The target, a restriction endonuclease from an unclassified Acinetobacter (possibly one domain of it): MNTSLIEVKDQFEVKYAVIGTFNTSQHASNLSQINIKFITVDNENIRPSFDLNFHSLNTGKIYQLI

The starting binder, an antibody Fv: VH: QVHLVQSGSELKKPGASVKVSCKASGYTFTSFTVKWVRQAPGQGLEWMGWIRRDTGKPAYAQGFTGRFVFSLDTSVDTAFLEISSLKTEDTGIYYCATYLVTPSEDDDNRFKYRAVWGRGTLVTVSS VL: QSVLTQPPSASGTPGQSVNISCSGSSSLIGDNDVYWYQQLPGTAPKLLIYRDDERASGVPDRFSGSKSDTSASLAISGLRSEDEADYYCATPDVSKQLGLFGGGTKLTVL

Residues are numbered sequentially along each chain, not by an antibody scheme. Every structure and outcome here is a computer prediction, not a laboratory measurement.

The site spans strands and loops. The binder's light chain and part of its heavy chain meet the target's Arg47–Asp51 loop, with Phe50 among residues from both. CDR-H3 lies along target His55–Gly60, while CDR-H1 and CDR-H2 reach target Lys9–Glu13, Gln64 and Leu65. The starting design is the first lead.

## Trial 1

Light-chain Asp31, in CDR-L1, hydrogen-bonds through its backbone to target Arg47. Give a verdict on Asp31Arg: tighter, looser or the same predicted binding?

Prediction: Looser. Arg31 finds no stable partner, and the bond to Arg47 is lost. A positive charge near the target's arginine probably disfavors this arrangement.

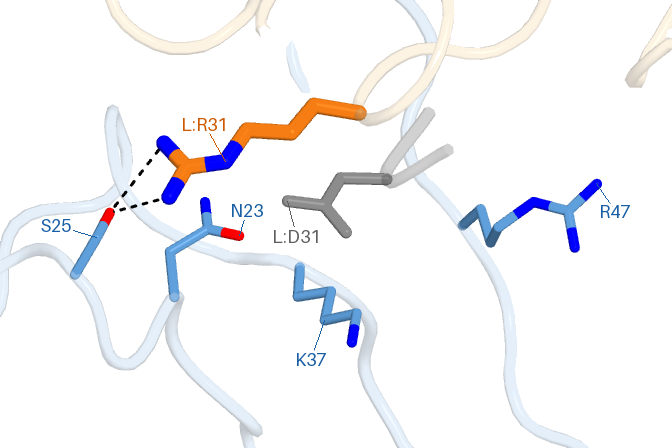
Light-chain Asp31Arg near target Lys37 and Arg47, with the old side chain gray, the new one orange and target residues blue. Only one of the repeated predictions is pictured each time, with dashes for its possible hydrogen bonds; a bond that most other predictions lack is treated as absent in the text.

## Trial 2

Heavy-chain Tyr113 rests against target His55, light-chain Asn32 grazes Arg47, and light-chain Val94 contacts Pro48. Could heavy-chain Tyr113Gly with light-chain Asn32Asp/Val94Pro cost the binder some grip?

Prediction: Yes, the grip loosens. Gly113 leaves His55, although heavy-chain Tyr99 now meets it. Asp32 and Pro94 touch the target only lightly. Lost packing is a plausible cause, but no edit can be singled out.

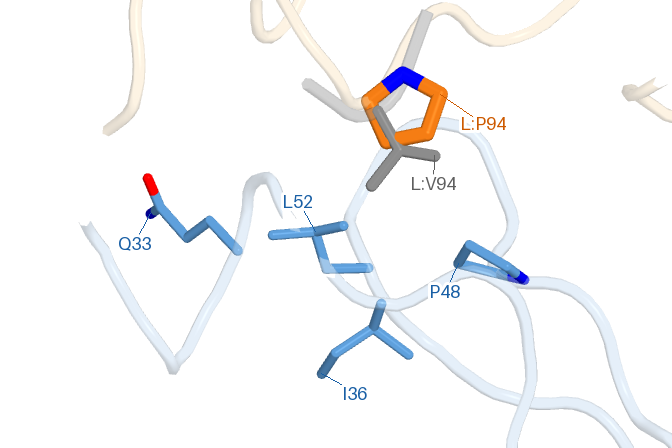
Light-chain Val94Pro with target Gln33, Ile36, Pro48 and Leu52.

## Trial 3

Heavy-chain Tyr113, in CDR-H3, sets its ring against target His55. Were the binder to carry Tyr113Arg, how would it fare against the current lead?

Prediction: Likely worse. Arg113 still reaches His55, but light-chain Arg51 loses its hydrogen bond to that residue's backbone, and heavy-chain Phe29 leaves target Gln11 and Phe12. A flexible, charged side chain seems a poor substitute for the ring.

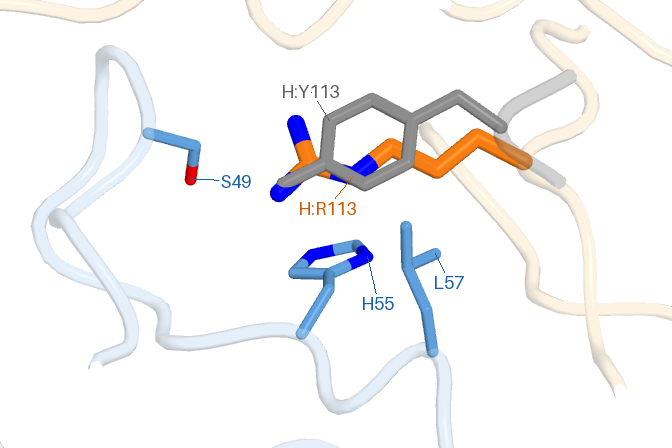
Heavy-chain Tyr113Arg with target Ser49, His55 and Leu57.

## Trial 4

Light-chain Asp31 has its backbone bonded to target Arg47. Should Asp31Asn be considered a gain-of-binding variant?

Prediction: No, it loses binding. Asn31 gives up Arg47 and merely brushes target Asn23, and heavy-chain Phe29 again loses its contacts. Asparagine keeps the shape but drops the charge, which suggests that the acid helps hold this loop near Arg47.

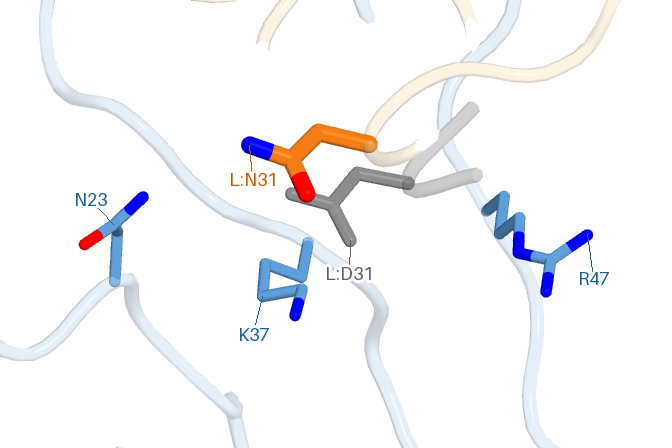
Light-chain Asp31Asn with target Asn23, Lys37 and Arg47.

## Trial 5

In CDR-H3, Asn109 grazes target Leu57 and Asn58, and Arg110 hydrogen-bonds to Asn58. Phe111 covers Leu57–Gly60 and pairs backbone to backbone with Leu57. What is the verdict on heavy-chain Asn109His/Arg110Ser/Phe111Ile: tighter, looser or the same?

Prediction: Looser. His109 and Ser110 make no lasting contact, and Ile111 keeps only Leu57 and Gly60, without the backbone bond. New contacts from heavy-chain Tyr99 to target Asn53 and His55 apparently cannot make up for this.

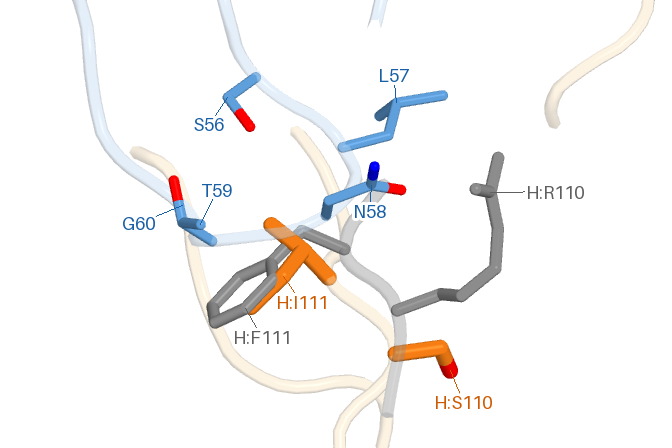
Heavy-chain Phe111Ile and Arg110Ser beside target Ser56–Gly60.

## Trial 6

Heavy-chain Phe32 has no steady partner, Phe111 covers target Leu57–Gly60, and Tyr113 meets His55. Could heavy-chain Phe32Tyr/Phe111Asp/Tyr113Arg weaken the hold?

Prediction: Yes, the hold weakens. The binder shifts on the target. Tyr32 reaches Gln11, and Arg113 bonds to the backbone of Ser56 and Leu57, but Asp111 disengages. A short acid probably cannot replace a broad hydrophobic ring, although Tyr113Arg is also unfavorable alone.

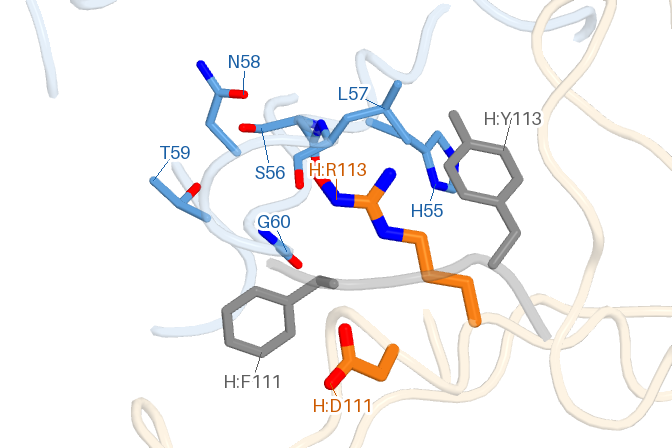
Heavy-chain Tyr113Arg and Phe111Asp near target His55–Gly60, with the old binder laid onto the new pose.

## Trial 7

Heavy-chain Asp54 forms a salt bridge with target Lys9, heavy-chain Phe111 lies over Leu57–Gly60, and light-chain Pro92 sits against Ser49 and Phe50. How would heavy-chain Asp54Glu/Phe111Ile with light-chain Pro92Tyr fare against the current lead?

Prediction: Likely far worse. The modelled placement is too uncertain to read contacts from. The edits disturb separate parts of the interface, and tyrosine may crowd the space beside Phe50, but the cause is unresolved.

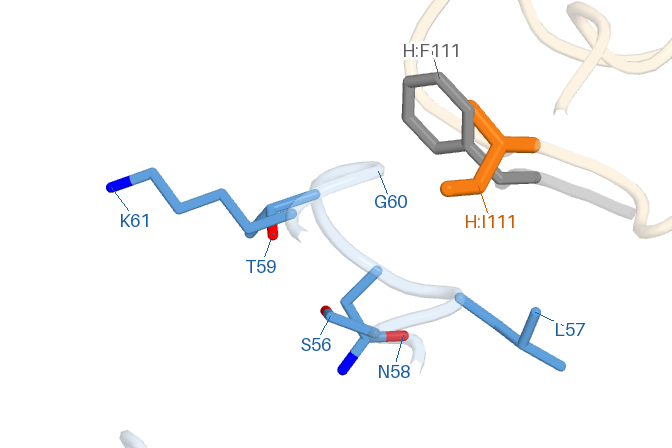
Heavy-chain Phe111Ile near target Ser56–Lys61, with the variant laid onto the earlier design's pose.

## Trial 8

Heavy-chain Asn109 and Arg110 face target Leu57 and Asn58, while light-chain Asp31 bonds to Arg47. Should heavy-chain Asn109Phe/Arg110Tyr with light-chain Asp31Tyr count as a gain in binding?

Prediction: No, binding declines. Phe109 meets Leu57, and Tyr110 contacts Asn58 and pairs with the Leu57 backbone. Tyr31 turns to Asn23 and Lys37. The added aromatic contacts may not repay the lost hydrogen bonds to Arg47 and Asn58.

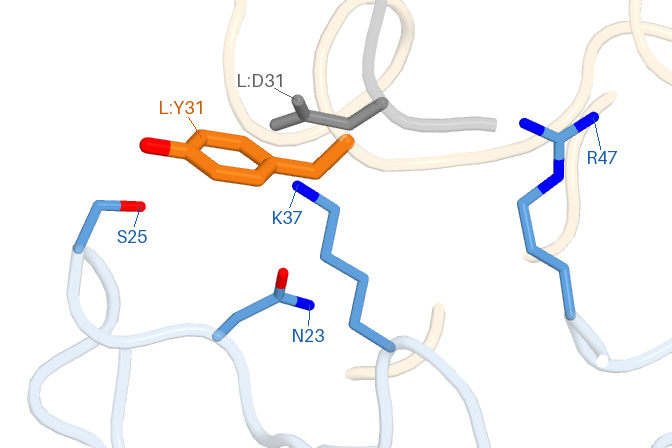
Light-chain Asp31Tyr with target Asn23, Ser25, Lys37 and Arg47.

## Trial 9

Heavy-chain Phe32 lacks a steady contact, Tyr99 skims target Phe50 and His55, and Val101 touches His55 and Gly60. Give a verdict on heavy-chain Phe32Leu/Tyr99Phe/Val101Thr: tighter, looser or the same?

Prediction: Tighter, and this becomes the current lead. Leu32 nestles among target Gln11, Asn53, Ile62 and Gln64, Phe99 lies against Phe50 and Asp51, and Thr101 keeps Gly60. A smaller side chain at 32 and a ring without its hydroxyl at 99 may let the surfaces fit more closely, though the credit belongs to the group.

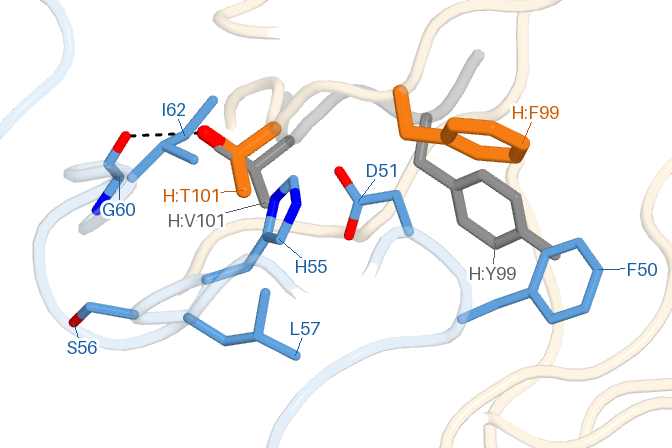
Heavy-chain Val101Thr and Tyr99Phe with target Phe50, Asp51, His55, Gly60 and Ile62.

## Trial 10

Light-chain Leu98, in CDR-L3, only grazes target Leu52. Could Leu98Arg cost the binder some grip?

Prediction: No, the grip tightens, and the edit joins the current lead. Arg98 also just grazes Leu52, so its own contacts do not explain the gain. The effect may be indirect: heavy-chain Tyr113 now hydrogen-bonds to the target's Asp51 backbone, and light-chain Tyr37 meets Phe50.

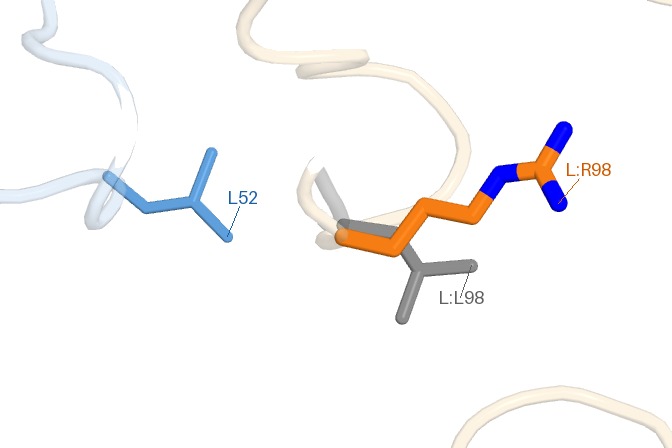
Light-chain Leu98Arg beside target Leu52.

## Trial 11

In the current lead, heavy-chain Leu32 only brushes target Ile62, and heavy-chain Lys112 brushes Leu57. Were the binder to carry Leu32Asn/Lys112His, how would it compare?

Prediction: Likely on par, so the lead stays. Asn32 contacts Gln64, and His112 remains marginal. Position 32 seems to accept a polar side chain of about leucine's size.

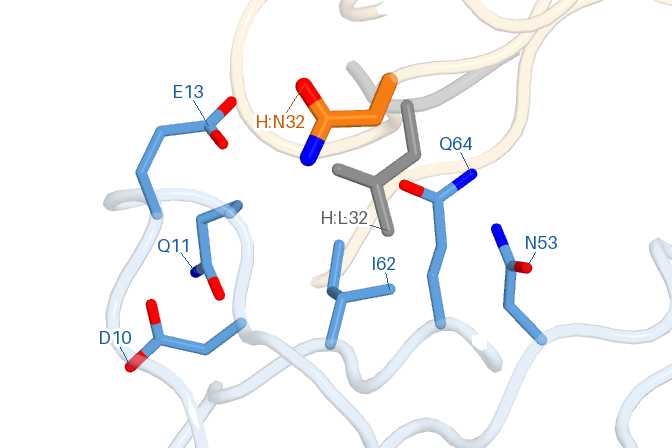
Heavy-chain Leu32Asn with target Gln11, Asn53, Ile62 and Gln64.

## Trial 12

Heavy-chain Tyr113 contacts target Ser49 and His55 and bonds to the Asp51 backbone. Light-chain Tyr35 contacts Ser49 and Phe50 and bonds to the Phe50 backbone. Is heavy-chain Tyr113Trp with light-chain Tyr35Trp a gain-of-binding variant?

Prediction: No, it loses a great deal. Both tryptophans keep the packing partners but lose the hydrogen bonds. Heavy-chain Lys35 trades its bond to the Asp51 backbone for a salt bridge, and light-chain Asp31 releases Arg47. The larger rings probably crowd the target loop.

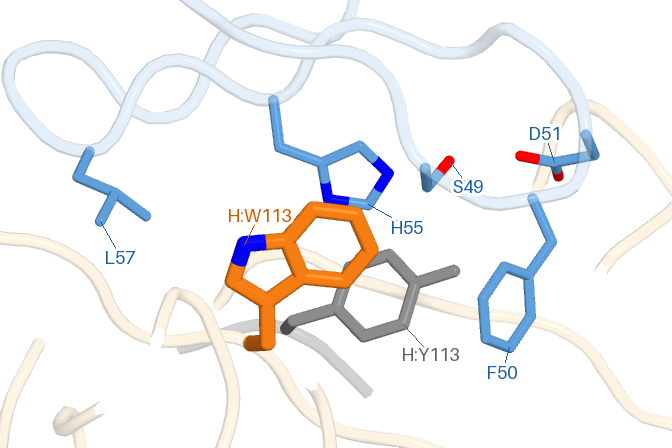
Heavy-chain Tyr113Trp with target Ser49, Phe50, Asp51 and His55.

## Trial 13

Heavy-chain Thr33 lightly touches target Asn53 and Gln64, and light-chain Asp31 bonds to Arg47. What is the verdict on heavy-chain Thr33His with light-chain Asp31Tyr: tighter, looser or the same?

Prediction: About the same, and neither is kept. His33 hydrogen-bonds to Gln64. Tyr31 meets Asn23 and, unlike in trial 8, retains the backbone bond to Arg47. That bond may matter more than the acid itself, though His33 could be masking a cost.

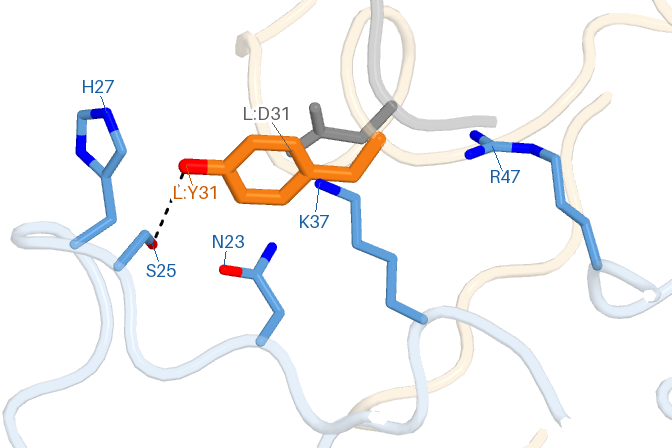
Light-chain Asp31Tyr with target Asn23, His27, Lys37 and Arg47.

## Trial 14

Heavy-chain Arg52, in CDR-H2, contacts target Gln64 and bonds to the Leu65 backbone, close to the positive Lys9. Could Arg52Gln loosen the grip?

Prediction: No, the grip stays about as before, and the lead is unchanged. Gln52 keeps Gln64 but loses Leu65. Relief from repulsion by Lys9 may offset the missing hydrogen bond.

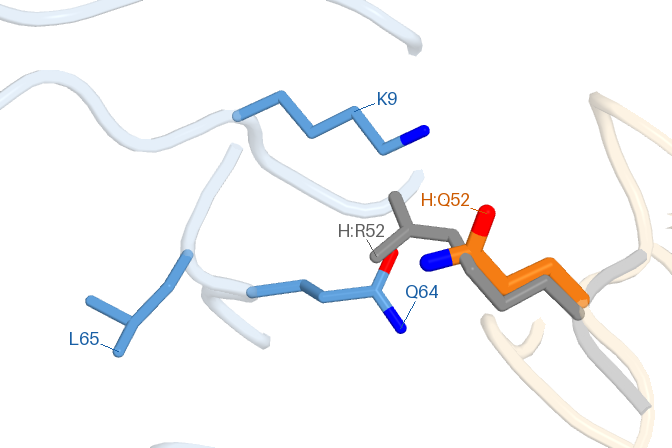
Heavy-chain Arg52Gln with target Lys9, Gln64 and Leu65.

## Trial 15

Heavy-chain Thr33 skims target Asn53 and Gln64, while light-chain Tyr35 lies against Ser49 and Phe50 and bonds to the Phe50 backbone. How would heavy-chain Thr33Asp with light-chain Tyr35Thr fare against the current lead?

Prediction: Likely better, and both are carried forward. Asp33 hydrogen-bonds to Asn53 and Gln64, whose amides suit a carboxylate. Thr35 hardly reaches Phe50, yet heavy-chain Tyr113 settles against Asp51 and heavy-chain Thr101 against Ile62. The new bonds, the extra room or both could be responsible.

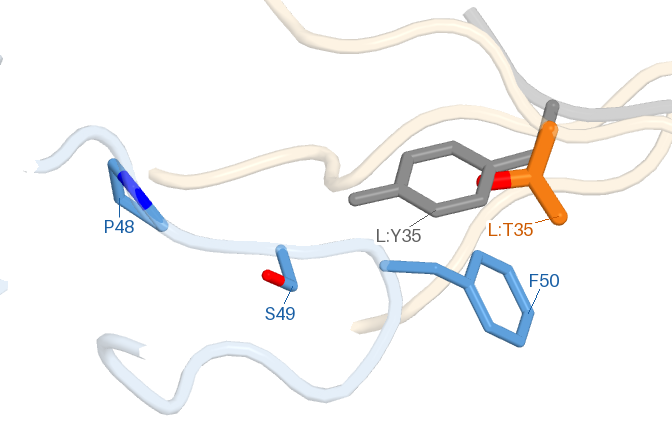
Light-chain Tyr35Thr with target Pro48, Ser49 and Phe50.

## Trial 16

Heavy-chain Asp54 pairs with target Lys9 near the negative Glu13, light-chain Asp31 bonds to Arg47, and light-chain Pro92 contacts Ser49 and Phe50. Should heavy-chain Asp54Glu with light-chain Asp31Trp/Pro92Trp be considered a gain in binding?

Prediction: No, binding falls sharply. Glu54 loses the salt bridge, Trp31 leaves Arg47 for Asn23, and Trp92 meets Phe50 and Leu52. Heavy-chain Tyr113 loses its bond to the Asp51 backbone. As in trial 7, Glu54 accompanies a bulky residue at 92, so their effects cannot be separated.

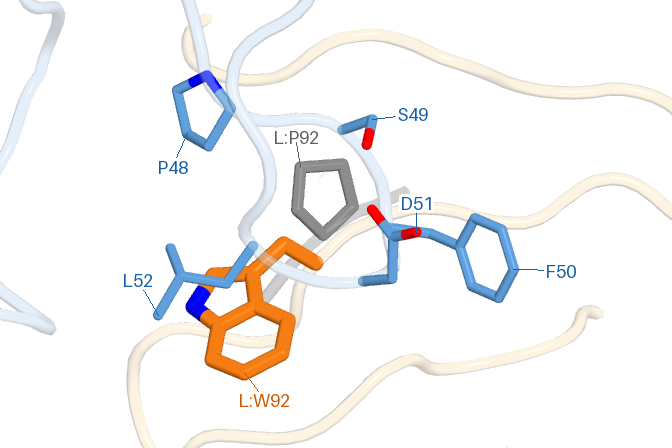
Light-chain Pro92Trp beside target Pro48–Leu52.

## Trial 17

Heavy-chain Arg52 hydrogen-bonds to target Gln64 and the Leu65 backbone, still near Lys9. Give a verdict on Arg52Leu: tighter, looser or the same?

Prediction: About the same, so Arg52 stays. Leu52 makes only glancing contact with Gln64. As with glutamine, losing hydrogen bonds and removing a charge repulsion may roughly cancel.

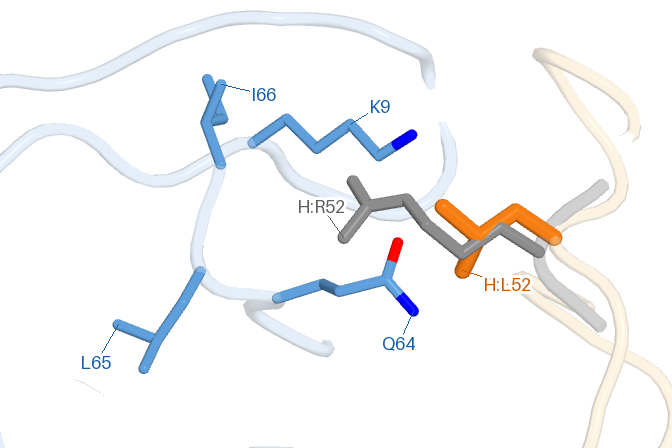
Heavy-chain Arg52Leu with target Lys9, Gln64, Leu65 and Ile66.

## What this target wants

The best design comes from trial 15 and carries heavy-chain Phe32Leu/Thr33Asp/Tyr99Phe/Val101Thr with light-chain Tyr35Thr/Leu98Arg. It is predicted to bind far better than the start, with a confidently modelled interface.

Its sequence: VH: QVHLVQSGSELKKPGASVKVSCKASGYTFTSLDVKWVRQAPGQGLEWMGWIRRDTGKPAYAQGFTGRFVFSLDTSVDTAFLEISSLKTEDTGIYYCATFLTTPSEDDDNRFKYRAVWGRGTLVTVSS VL: QSVLTQPPSASGTPGQSVNISCSGSSSLIGDNDVTWYQQLPGTAPKLLIYRDDERASGVPDRFSGSKSDTSASLAISGLRSEDEADYYCATPDVSKQRGLFGGGTKLTVL

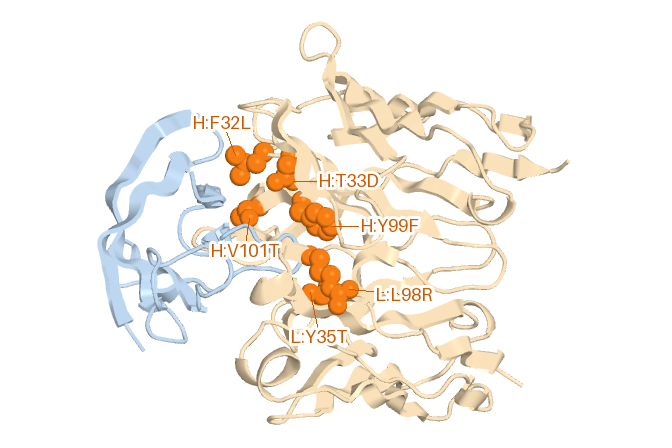
The final complex, with the target pale blue, the binder pale orange and side chains that differ from the start as orange spheres.

The predictions favor a close, largely hydrophobic enclosure for target Phe50, formed by heavy-chain Trp47 and Phe99 and light-chain Tyr37, Ala90, Pro92 and Phe101. Beside it, they favor tyrosine at heavy-chain 113, with its ring against His55 and hydrogen bonds to Asp51. Heavy-chain Phe111 supplies a broad ring over Leu57–Gly60, supported by Arg110 bonding to Asn58 and a small Thr101 bonding to His55.

Around this core, the favored designs have a medium-sized residue at heavy-chain 32 and aspartate at heavy-chain 33, facing target Asn53 and Gln64. They keep heavy-chain Asp54 by Lys9, and light-chain Asp31 and Asp33 by Arg47. Arginine at light-chain 98 helps for unclear reasons, while heavy-chain 52 tolerates arginine, glutamine or leucine.

The predictions disfavor arginine at heavy-chain 113 and changes at light-chain 31 that break the backbone bond to Arg47. On the evidence of grouped edits only, they also disfavor replacing heavy-chain Phe111, lengthening heavy-chain Asp54, and putting larger rings at heavy-chain 113 or light-chain 35 and 92.